Biochemist: The target is a host attachment protein from Pedomonas, or possibly one domain of it: MKQPETWFVIADGQRARIVRRVRTPRPRVEDVFPYQWINSELLSHDFENEGLGRGGAANDAATFHSIQSGPDPRRLLKQEFAEELAEFINRGALANHFNRLVLVAAPKTLGDIRGKLSDQARECVIVELDKDLTHSSDDDLANRFEELLP

The starting minibinder is: EEEEEEEEEEIELALFFRRMLRRVFPEFESPADIFDDLLAMLRMFLPEDDPFYQMVRRLAREAEESDSDNEEVLALIFAALDDFVARRARRRR

The predicted pose of the binder on its target:
């Protein structure tokens, strides 16, 4: 039947939603993907690396000198999360579920998603908003999107 | 040539689905909800007669018959996905 016209991606490094606008007597949003995306690996990493056992390890300096200057593990986990989100978007574009795409994401996540979009999905991007709206209510999102795309 | 592209796409889909399950798992509360939601999600991207969709549908019936809890259901799903990928990878050798 008719495909959804616009997908709105709302993300940061820890969570994401994808919604569409619904044609009702008043504007509202509905989730396209029925579950919120959660970066569970990032959350687990942060929990394991809290300094809990470190209250007793007052001289953890020996561990510090073994830390090497390499890629930030938190940054890598955020990049992987954004790449997987982009893969979902790319598959949605390929299946023609949308022809317009609005990316609303925290700055680094926005760049990571954009860098992994397929050509087909990239051609659908009409707006990029450099904001973390992952905590916004559905009503606030609906109002913002009405102002953004009348 | 077409067979190789189709198998590669099947492997990539299975890996994508496996990664998605890790991202959404904390919101699952019931094994029955897991399979119904997974099947609905697959239908967004696959026709009903797709072999991968039918494989997941068979897994759902088997999980219902086994009286499994959430962790057991997810372990079965991950094992089946890993086996699906491994079978495709071996055939490409």
């Amino acid at each position: 039947m008719k495909q959804p016209e616009t997908w709105f991606v709302i993300a940061d490094g820890q969570r994401a939603r994808i919604v569409r606008r619904v044609r009702t007597p008043r504007p509202r949003v509905e989730d396209v993907f029925p579950y919120q995306w959660i970066n569970s690996e990032l959350l687990s990493h942060d929990f394991e690396n809290e300094g809990l056992g470190r209250g007793g390890a007052a001289n953890d300096a020996a561990t510090f000198h073994s830390i090497q200057s390499g890629p930030d593990p938190r940054r890598l986990l955020k990049q992987e999360f954004a790449e997987e989100l982009a893969e979902f978007i790319n598959r949605g574009a390929l299946a023609n579920h949308f022809n317009r795409l609005v990316l609303v994401a925290a700055p680094k996540t926005l760049g990571d998603i954009r860098g992994k979009l397929s050509d087909q999905a990239r051609e659908c991007v009409i707006v990029e908003l450099d904001k973390d709206l992952t905590h916004s209510s559905d009503d606030d999102l609906a109002n913002r999107f009405e102002e953004l795309l009348p | 040539e077409e067979e190789e592209e189709e198998e590669e796409e099947e492997i990539e889909l299975a890996l994508f689905f496996r990664r998605m399950l890790r991202r959404v798992f904390p919101e699952f509360e019931s094994p029955a909800d897991i399979f119904d939601d997974l099947l609905a999600m697959l239908r967004m991207f696959l026709p009903e007669d797709d072999p991968f969709y039918q494989m997941v549908r068979r897994l759902a019936r088997e999980a219902e018959e086994s009286d499994s809890d959430n962790e057991e259901v997810l372990a079965l799903i991950f094992a089946a996905l890993d086996d699906f990928v491994a079978r495709r990878a071996r055939r490409r050798r």

Structural biologist: Every structure and binding outcome here is a computed prediction, with no experiment behind it.

Biochemist: The first round mutates the binder with Asp37Ala+Arg92Leu. Asp37, in helix 2, hydrogen-bonds and packs against target Tyr35, while Arg92, in helix 4, has no stable partner. Where does this variant land relative to the start?

Structural biologist: Far above it in predicted binding, so it becomes the incumbent. Ala37 still touches Tyr35, and binder Met20 gains contact with target Glu84. Removing a carboxylate beside an aromatic ring may lower the cost of shedding water, but either mutation could be responsible.

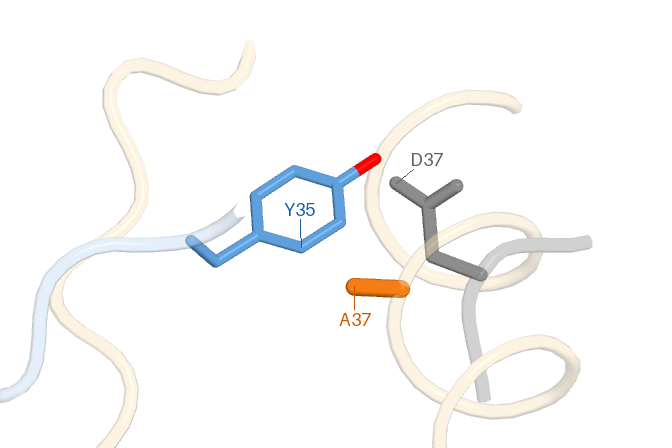
Asp37Ala beside target Tyr35, with the old side chain gray, the new one orange and target residues blue. In every panel, a dashed line is a polar contact in that particular model; the text goes by what most predictions agree on, which may be fewer bonds.

Biochemist: Binder Val24, in helix 1, rests against target Phe33 and Tyr35. Should Val24Ala go forward?

Structural biologist: Yes, it improves predicted binding, and we keep it. Ala24 touches only Phe33, but binder Arg19 now meets target Glu84, and binder Glu27 meets target Tyr35 and Gln36. The smaller side chain probably lets the helix settle closer.

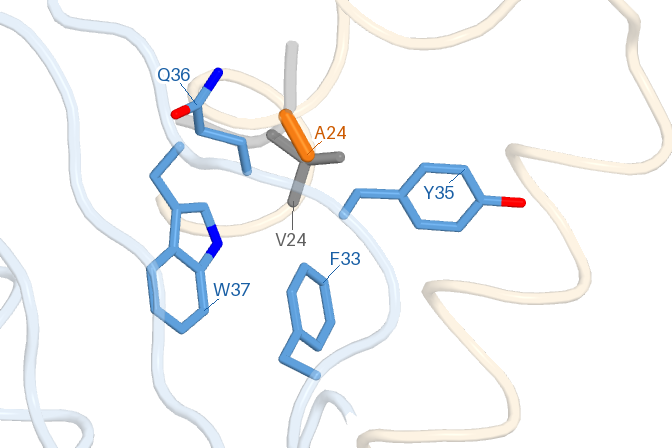
Val24Ala with target Phe33, Tyr35, Gln36 and Trp37.

Biochemist: That Arg19, also in helix 1, forms a salt bridge with target Glu87 besides touching Glu84. Is the binder improved by Arg19Met?

Structural biologist: It appears not; predicted binding worsens, so arginine stays. Methionine keeps the Glu84 contact but has no charge to offer Glu87. This acidic stretch of target helix seems to favor a positive partner.

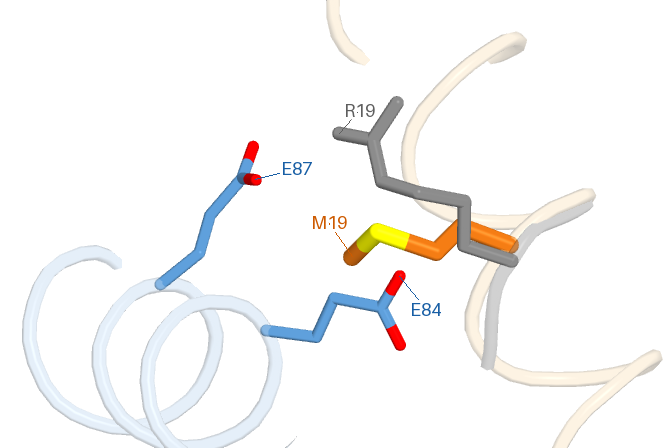
Arg19Met with target Glu84 and Glu87.

Biochemist: Binder Met44, in helix 2, touches target Trp7, Phe88 and His97, with a backbone hydrogen bond to His97. How does Met44Phe compare with the incumbent?

Structural biologist: It is predicted to fall below it and is dropped. The ring retains Trp7 and the His97 interactions but trades Phe88 for target Val32. A flexible chain may reach Phe88 where a rigid ring cannot.

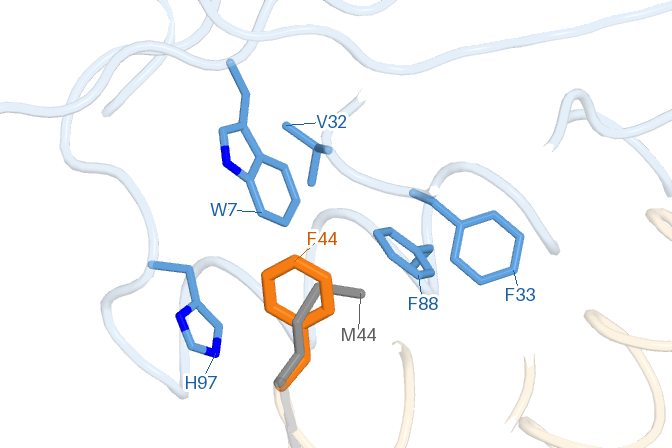
Met44Phe among target Trp7, Val32, Phe33, Phe88 and His97.

Biochemist: Next is Leu38Met+Ala40Ser+Leu81Ile. Binder Ala40, in helix 2, touches target Pro34, while Leu38 in the same helix and Leu81 in helix 4 make no lasting target contact. Should these go into affinity maturation?

Structural biologist: Yes, together they raise predicted binding, and all join the incumbent. Ser40 touches target Phe33 as well as Pro34, and binder Met20 gains a backbone hydrogen bond to target Trp37. Met38 and Ile81 stay off the target. The fit against this loop may be closer, though no single mutation can take the credit.

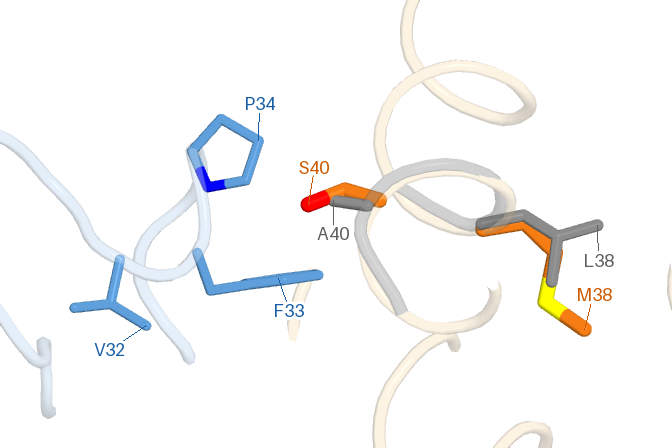
Ala40Ser and Leu38Met near target Val32, Phe33 and Pro34.

Biochemist: Binder Phe16, in helix 1, lies against target Glu87, Phe88 and Arg91. Does Phe16Glu improve the binder?

Structural biologist: No, predicted binding is far worse, and we keep phenylalanine. Glu16 forms a salt bridge with Arg91 but gives up the ring's packing. Binder Met20 loses its Trp37 hydrogen bond and Glu84 contact, and binder Pro26 leaves target Ile38. Some new contacts from helix 2 do not compensate. Covering Phe88 apparently matters more than pairing with Arg91, and nearby Glu87 may repel the new charge.

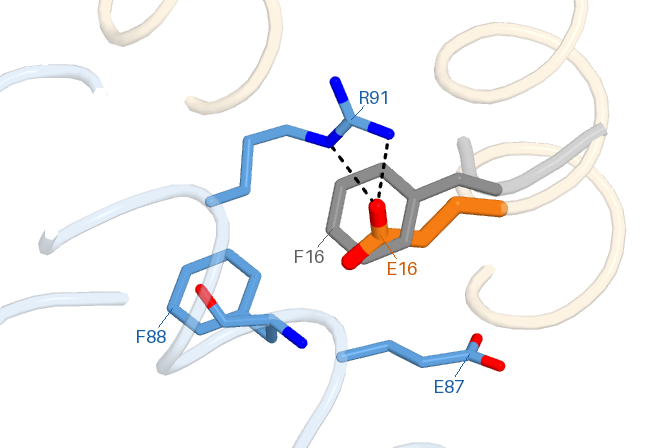
Phe16Glu with target Glu87, Phe88 and Arg91.

Biochemist: A turn earlier in the helix, binder Leu13 leans on target Arg91. Where does Leu13Thr land?

Structural biologist: On par with the incumbent in the predictions, so leucine remains. Threonine hydrogen-bonds to Arg91, while binder Met41 picks up target Phe88 and Met44 picks up target Trp7. Arginine offers both a hydrocarbon stem and a polar tip, and touching either may be worth about the same.

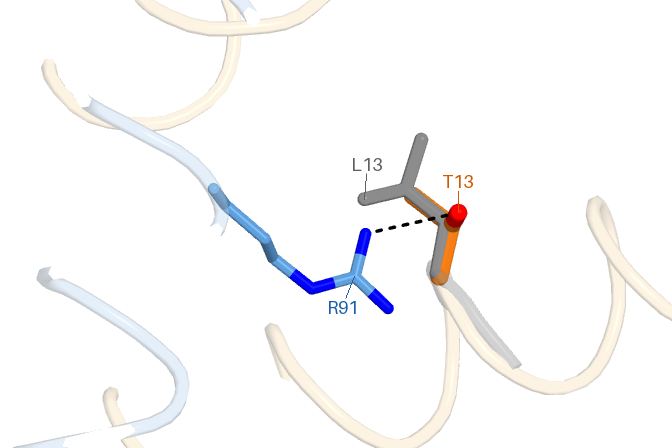
Leu13Thr beside target Arg91.

Biochemist: Binder Phe25, in helix 1, has no steady partner on the target. Should Phe25Ile be carried forward?

Structural biologist: Yes, it is predicted to boost binding and enters the incumbent. Ile25 has no target partner either, so the contacts do not explain the gain. A change in the binder's own packing is one possibility.

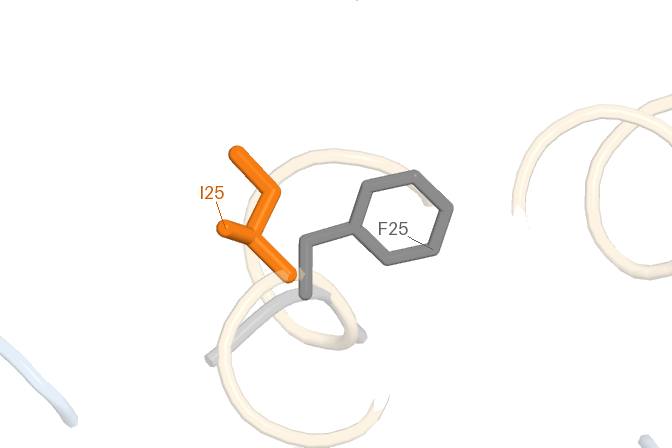
Phe25Ile, with no target residue close enough to draw.

Biochemist: Now Arg23Phe+Phe45Met. Binder Arg23, in helix 1, forms salt bridges with target Glu41 and Glu84, packs against Trp37 and Phe81, and hydrogen-bonds to Asn39 and, backbone to backbone, to Ile38. Binder Phe45, in helix 2, covers target Phe88, Arg91, Gly92 and Ala95. Is the binder improved?

Structural biologist: It appears not; predicted binding falls steeply, and both are discarded. Phe23 keeps the backbone bond and touches Asn39, Phe81 and Glu84, but loses Trp37 and the polar side-chain interactions. Met45 reaches only Phe88 and Arg91. Binder Met20 loses its Trp37 hydrogen bond, and Ala24 and Glu27 lose packing on the target loop, although Arg19 and Arg22 find new polar contacts. A ring at 23 may unseat the helix, or methionine may cover too little at 45; this pair cannot tell us which.

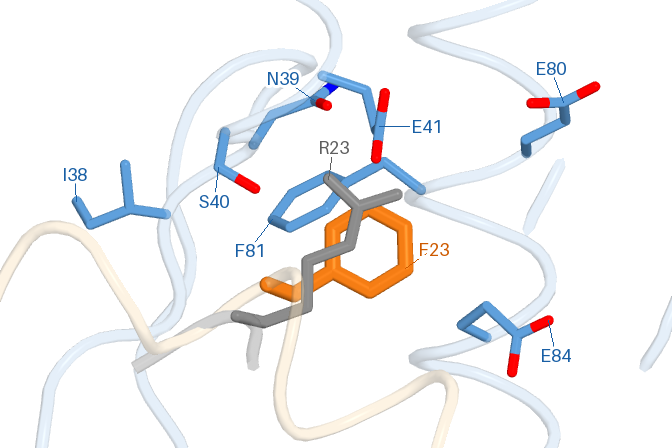
Arg23Phe with target Ile38, Asn39, Ser40, Glu41, Glu80, Phe81 and Glu84.

Biochemist: Binder Met41, in helix 2, sits against target Phe33. How does Met41Leu rank against the incumbent?

Structural biologist: About level in predicted binding, so methionine stays. Leucine touches both Phe33 and Phe88 without a clear benefit. Either medium-sized hydrophobic side chain seems to suit this aromatic patch.

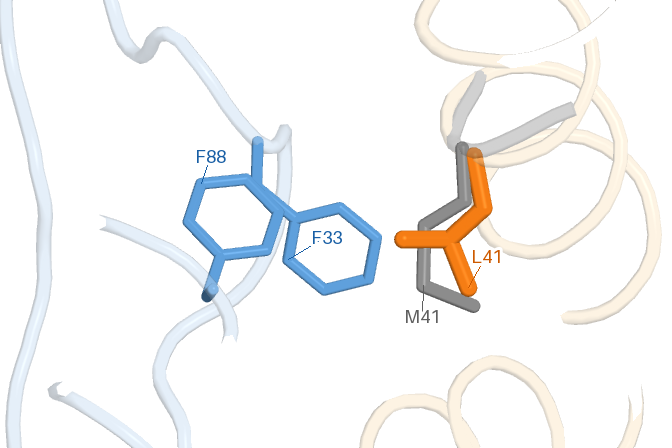
Met41Leu with target Phe33 and Phe88.

Biochemist: Binder Met20, in helix 1, packs against target Trp37, Glu84 and Phe88 and has that backbone hydrogen bond to Trp37. Should Met20Lys go forward?

Structural biologist: No, it severely undermines predicted binding and is rejected. The variant cannot be placed reliably on the target, so I cannot describe new contacts. Lysine resembles methionine in length, but burying its charge among these aromatic rings is probably costly, even with Glu84 nearby.

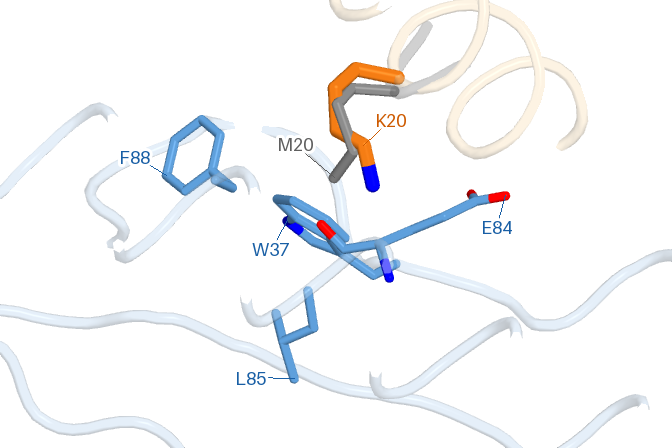
Met20Lys with target Trp37, Glu84, Leu85 and Phe88.

Biochemist: Binder Glu4, early in helix 1, makes no persistent target contact. Does Glu4Ala help?

Structural biologist: It appears not; the prediction hardly changes, and Glu4 stays. Alanine also makes no contact, as one might expect so far from the interface.

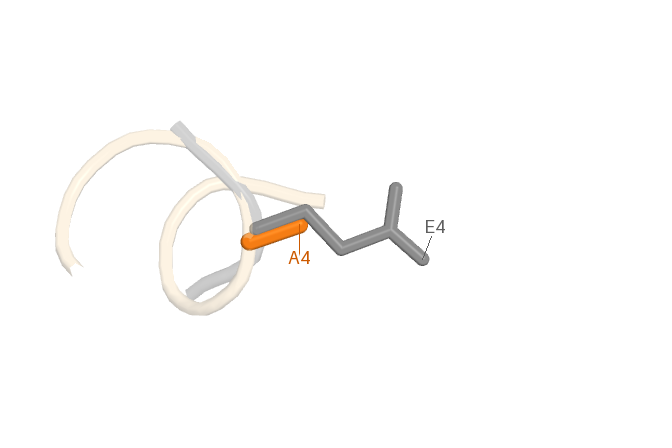
Glu4Ala, with no target residue within drawing range.

Biochemist: Leu13Trp+Arg23Tyr+Glu27Arg all fall in binder helix 1. Leu13 touches target Arg91, Arg23 has the network around target Trp37, Glu41 and Glu84, and Glu27 lies along target Tyr35, Gln36 and Ile38. Where does this variant land?

Structural biologist: Far below the incumbent in predicted binding, so none is kept. Trp13 still touches Arg91. Tyr23 keeps the Ile38 backbone bond and packs against Trp37, Asn39, Phe81 and Glu84, without salt bridges. Arg27 retains only Gln36. Binder Arg19 gains a salt bridge to Glu84, but Met20 again loses its Trp37 hydrogen bond. That echoes the Phe23 variant and hints that a ring fits poorly here, though the other mutations could contribute.

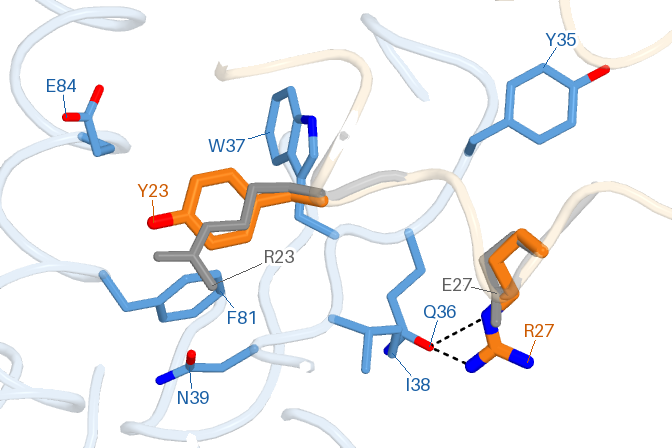
Arg23Tyr and Glu27Arg with target Tyr35, Gln36, Trp37, Ile38, Asn39, Phe81 and Glu84.

Biochemist: Then Met20Asn+Arg22Lys, in the same helix. Met20 sits among target Trp37, Glu84 and Phe88, and binder Arg22 forms a salt bridge with target Glu41. Should this pair go into affinity maturation?

Structural biologist: No, predicted binding is much weaker, and the incumbent stands. Asn20 hydrogen-bonds to Trp37 but loses the packing, Lys22 finds no stable partner, and binder Arg19 slips off Glu84. Together with Met20Lys, this suggests position 20 needs a hydrophobic side chain, although the lost salt bridge may also matter.

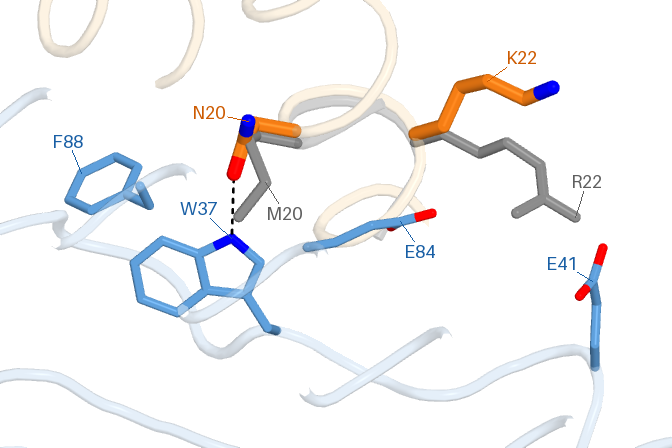
Met20Asn and Arg22Lys with target Trp37, Glu41, Glu84 and Phe88.

Biochemist: Binder Arg57, in helix 3, has no regular contact with the target. Is Arg57Glu an improvement?

Structural biologist: Apparently not; predicted binding is about the same, and we keep arginine. Glu57 does not engage the target either, which probably explains why reversing the charge matters so little.

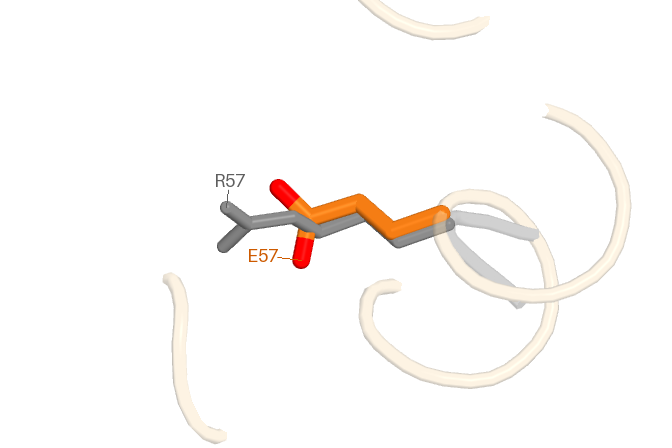
Arg57Glu, with no target residue near enough to show.

Biochemist: Next comes Glu1Ser+Arg23Leu+Asp36Arg. Binder Glu1, at the chain's tip, has no steady target contact. Arg23 makes its salt bridges and packing around target Glu41, Glu84 and Trp37, and Asp36, in helix 2, hydrogen-bonds and packs against target Tyr35. How does this compare with the incumbent?

Structural biologist: It is predicted to be on par, so the incumbent is unchanged. Ser1 stays clear of the target, Arg36 packs against Pro34 and Tyr35, and binder Arg19 loses its Glu84 contact. Leu23 touches Trp37, Phe81 and Glu84 and keeps the Ile38 backbone bond. The salt bridges at 23 therefore look dispensable, unless the other mutations compensate. Shape may matter more than charge there.

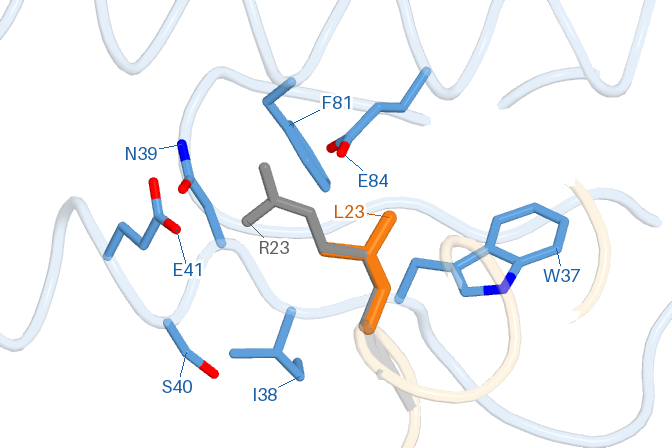
Arg23Leu with target Trp37, Ile38, Asn39, Ser40, Glu41, Phe81 and Glu84.

Biochemist: Which design is best overall?

Structural biologist: The one carrying Val24Ala+Phe25Ile+Asp37Ala+Leu38Met+Ala40Ser+Leu81Ile+Arg92Leu. Its predicted binding is far better than the start's, and its interface is modelled with confidence. The sequence is: EEEEEEEEEEIELALFFRRMLRRAIPEFESPADIFDAMLSMLRMFLPEDDPFYQMVRRLAREAEESDSDNEEVLALIFAAIDDFVARRARRLR

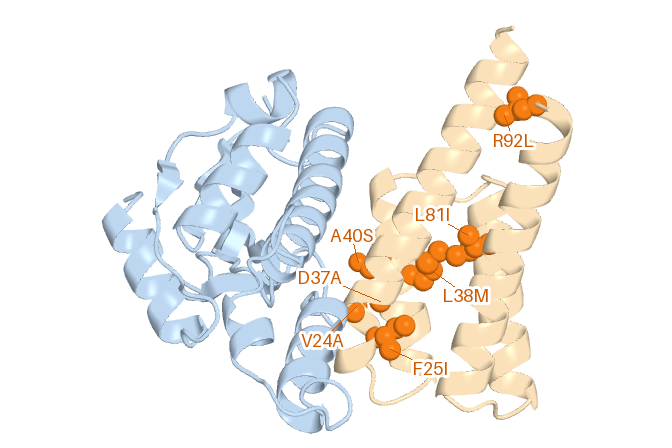
The whole final complex, with the target pale blue, the binder pale orange and side chains that differ from the start as orange spheres.

Biochemist: So what does this target want from a binder?

Structural biologist: The predictions favor hydrophobic cover for target Phe33, Trp37 and Phe88, supplied by binder helices 1 and 2. That means phenylalanine at 16, methionine at 20 and 44, methionine or leucine at 41, and probably phenylalanine at 45. Beside target Phe33 and Tyr35, they favor alanine at binder position 24 and, less certainly, at 37, with Glu27 lying along the loop. Isoleucine at 25 also helps in the models, for reasons the contacts leave open.

Toward the target's acidic edge, they favor binder Arg19 facing Glu87, and possibly Arg22 facing Glu41. Position 23 appears to accept arginine or leucine, packed against target Trp37 and Phe81 with its backbone bonded to Ile38. They disfavor glutamate at 16, charged or polar residues at 20, methionine at 19, phenylalanine at 44 and probably aromatic rings at 23. Above all, they argue against trading the central hydrophobic packing for a new salt bridge or hydrogen bond.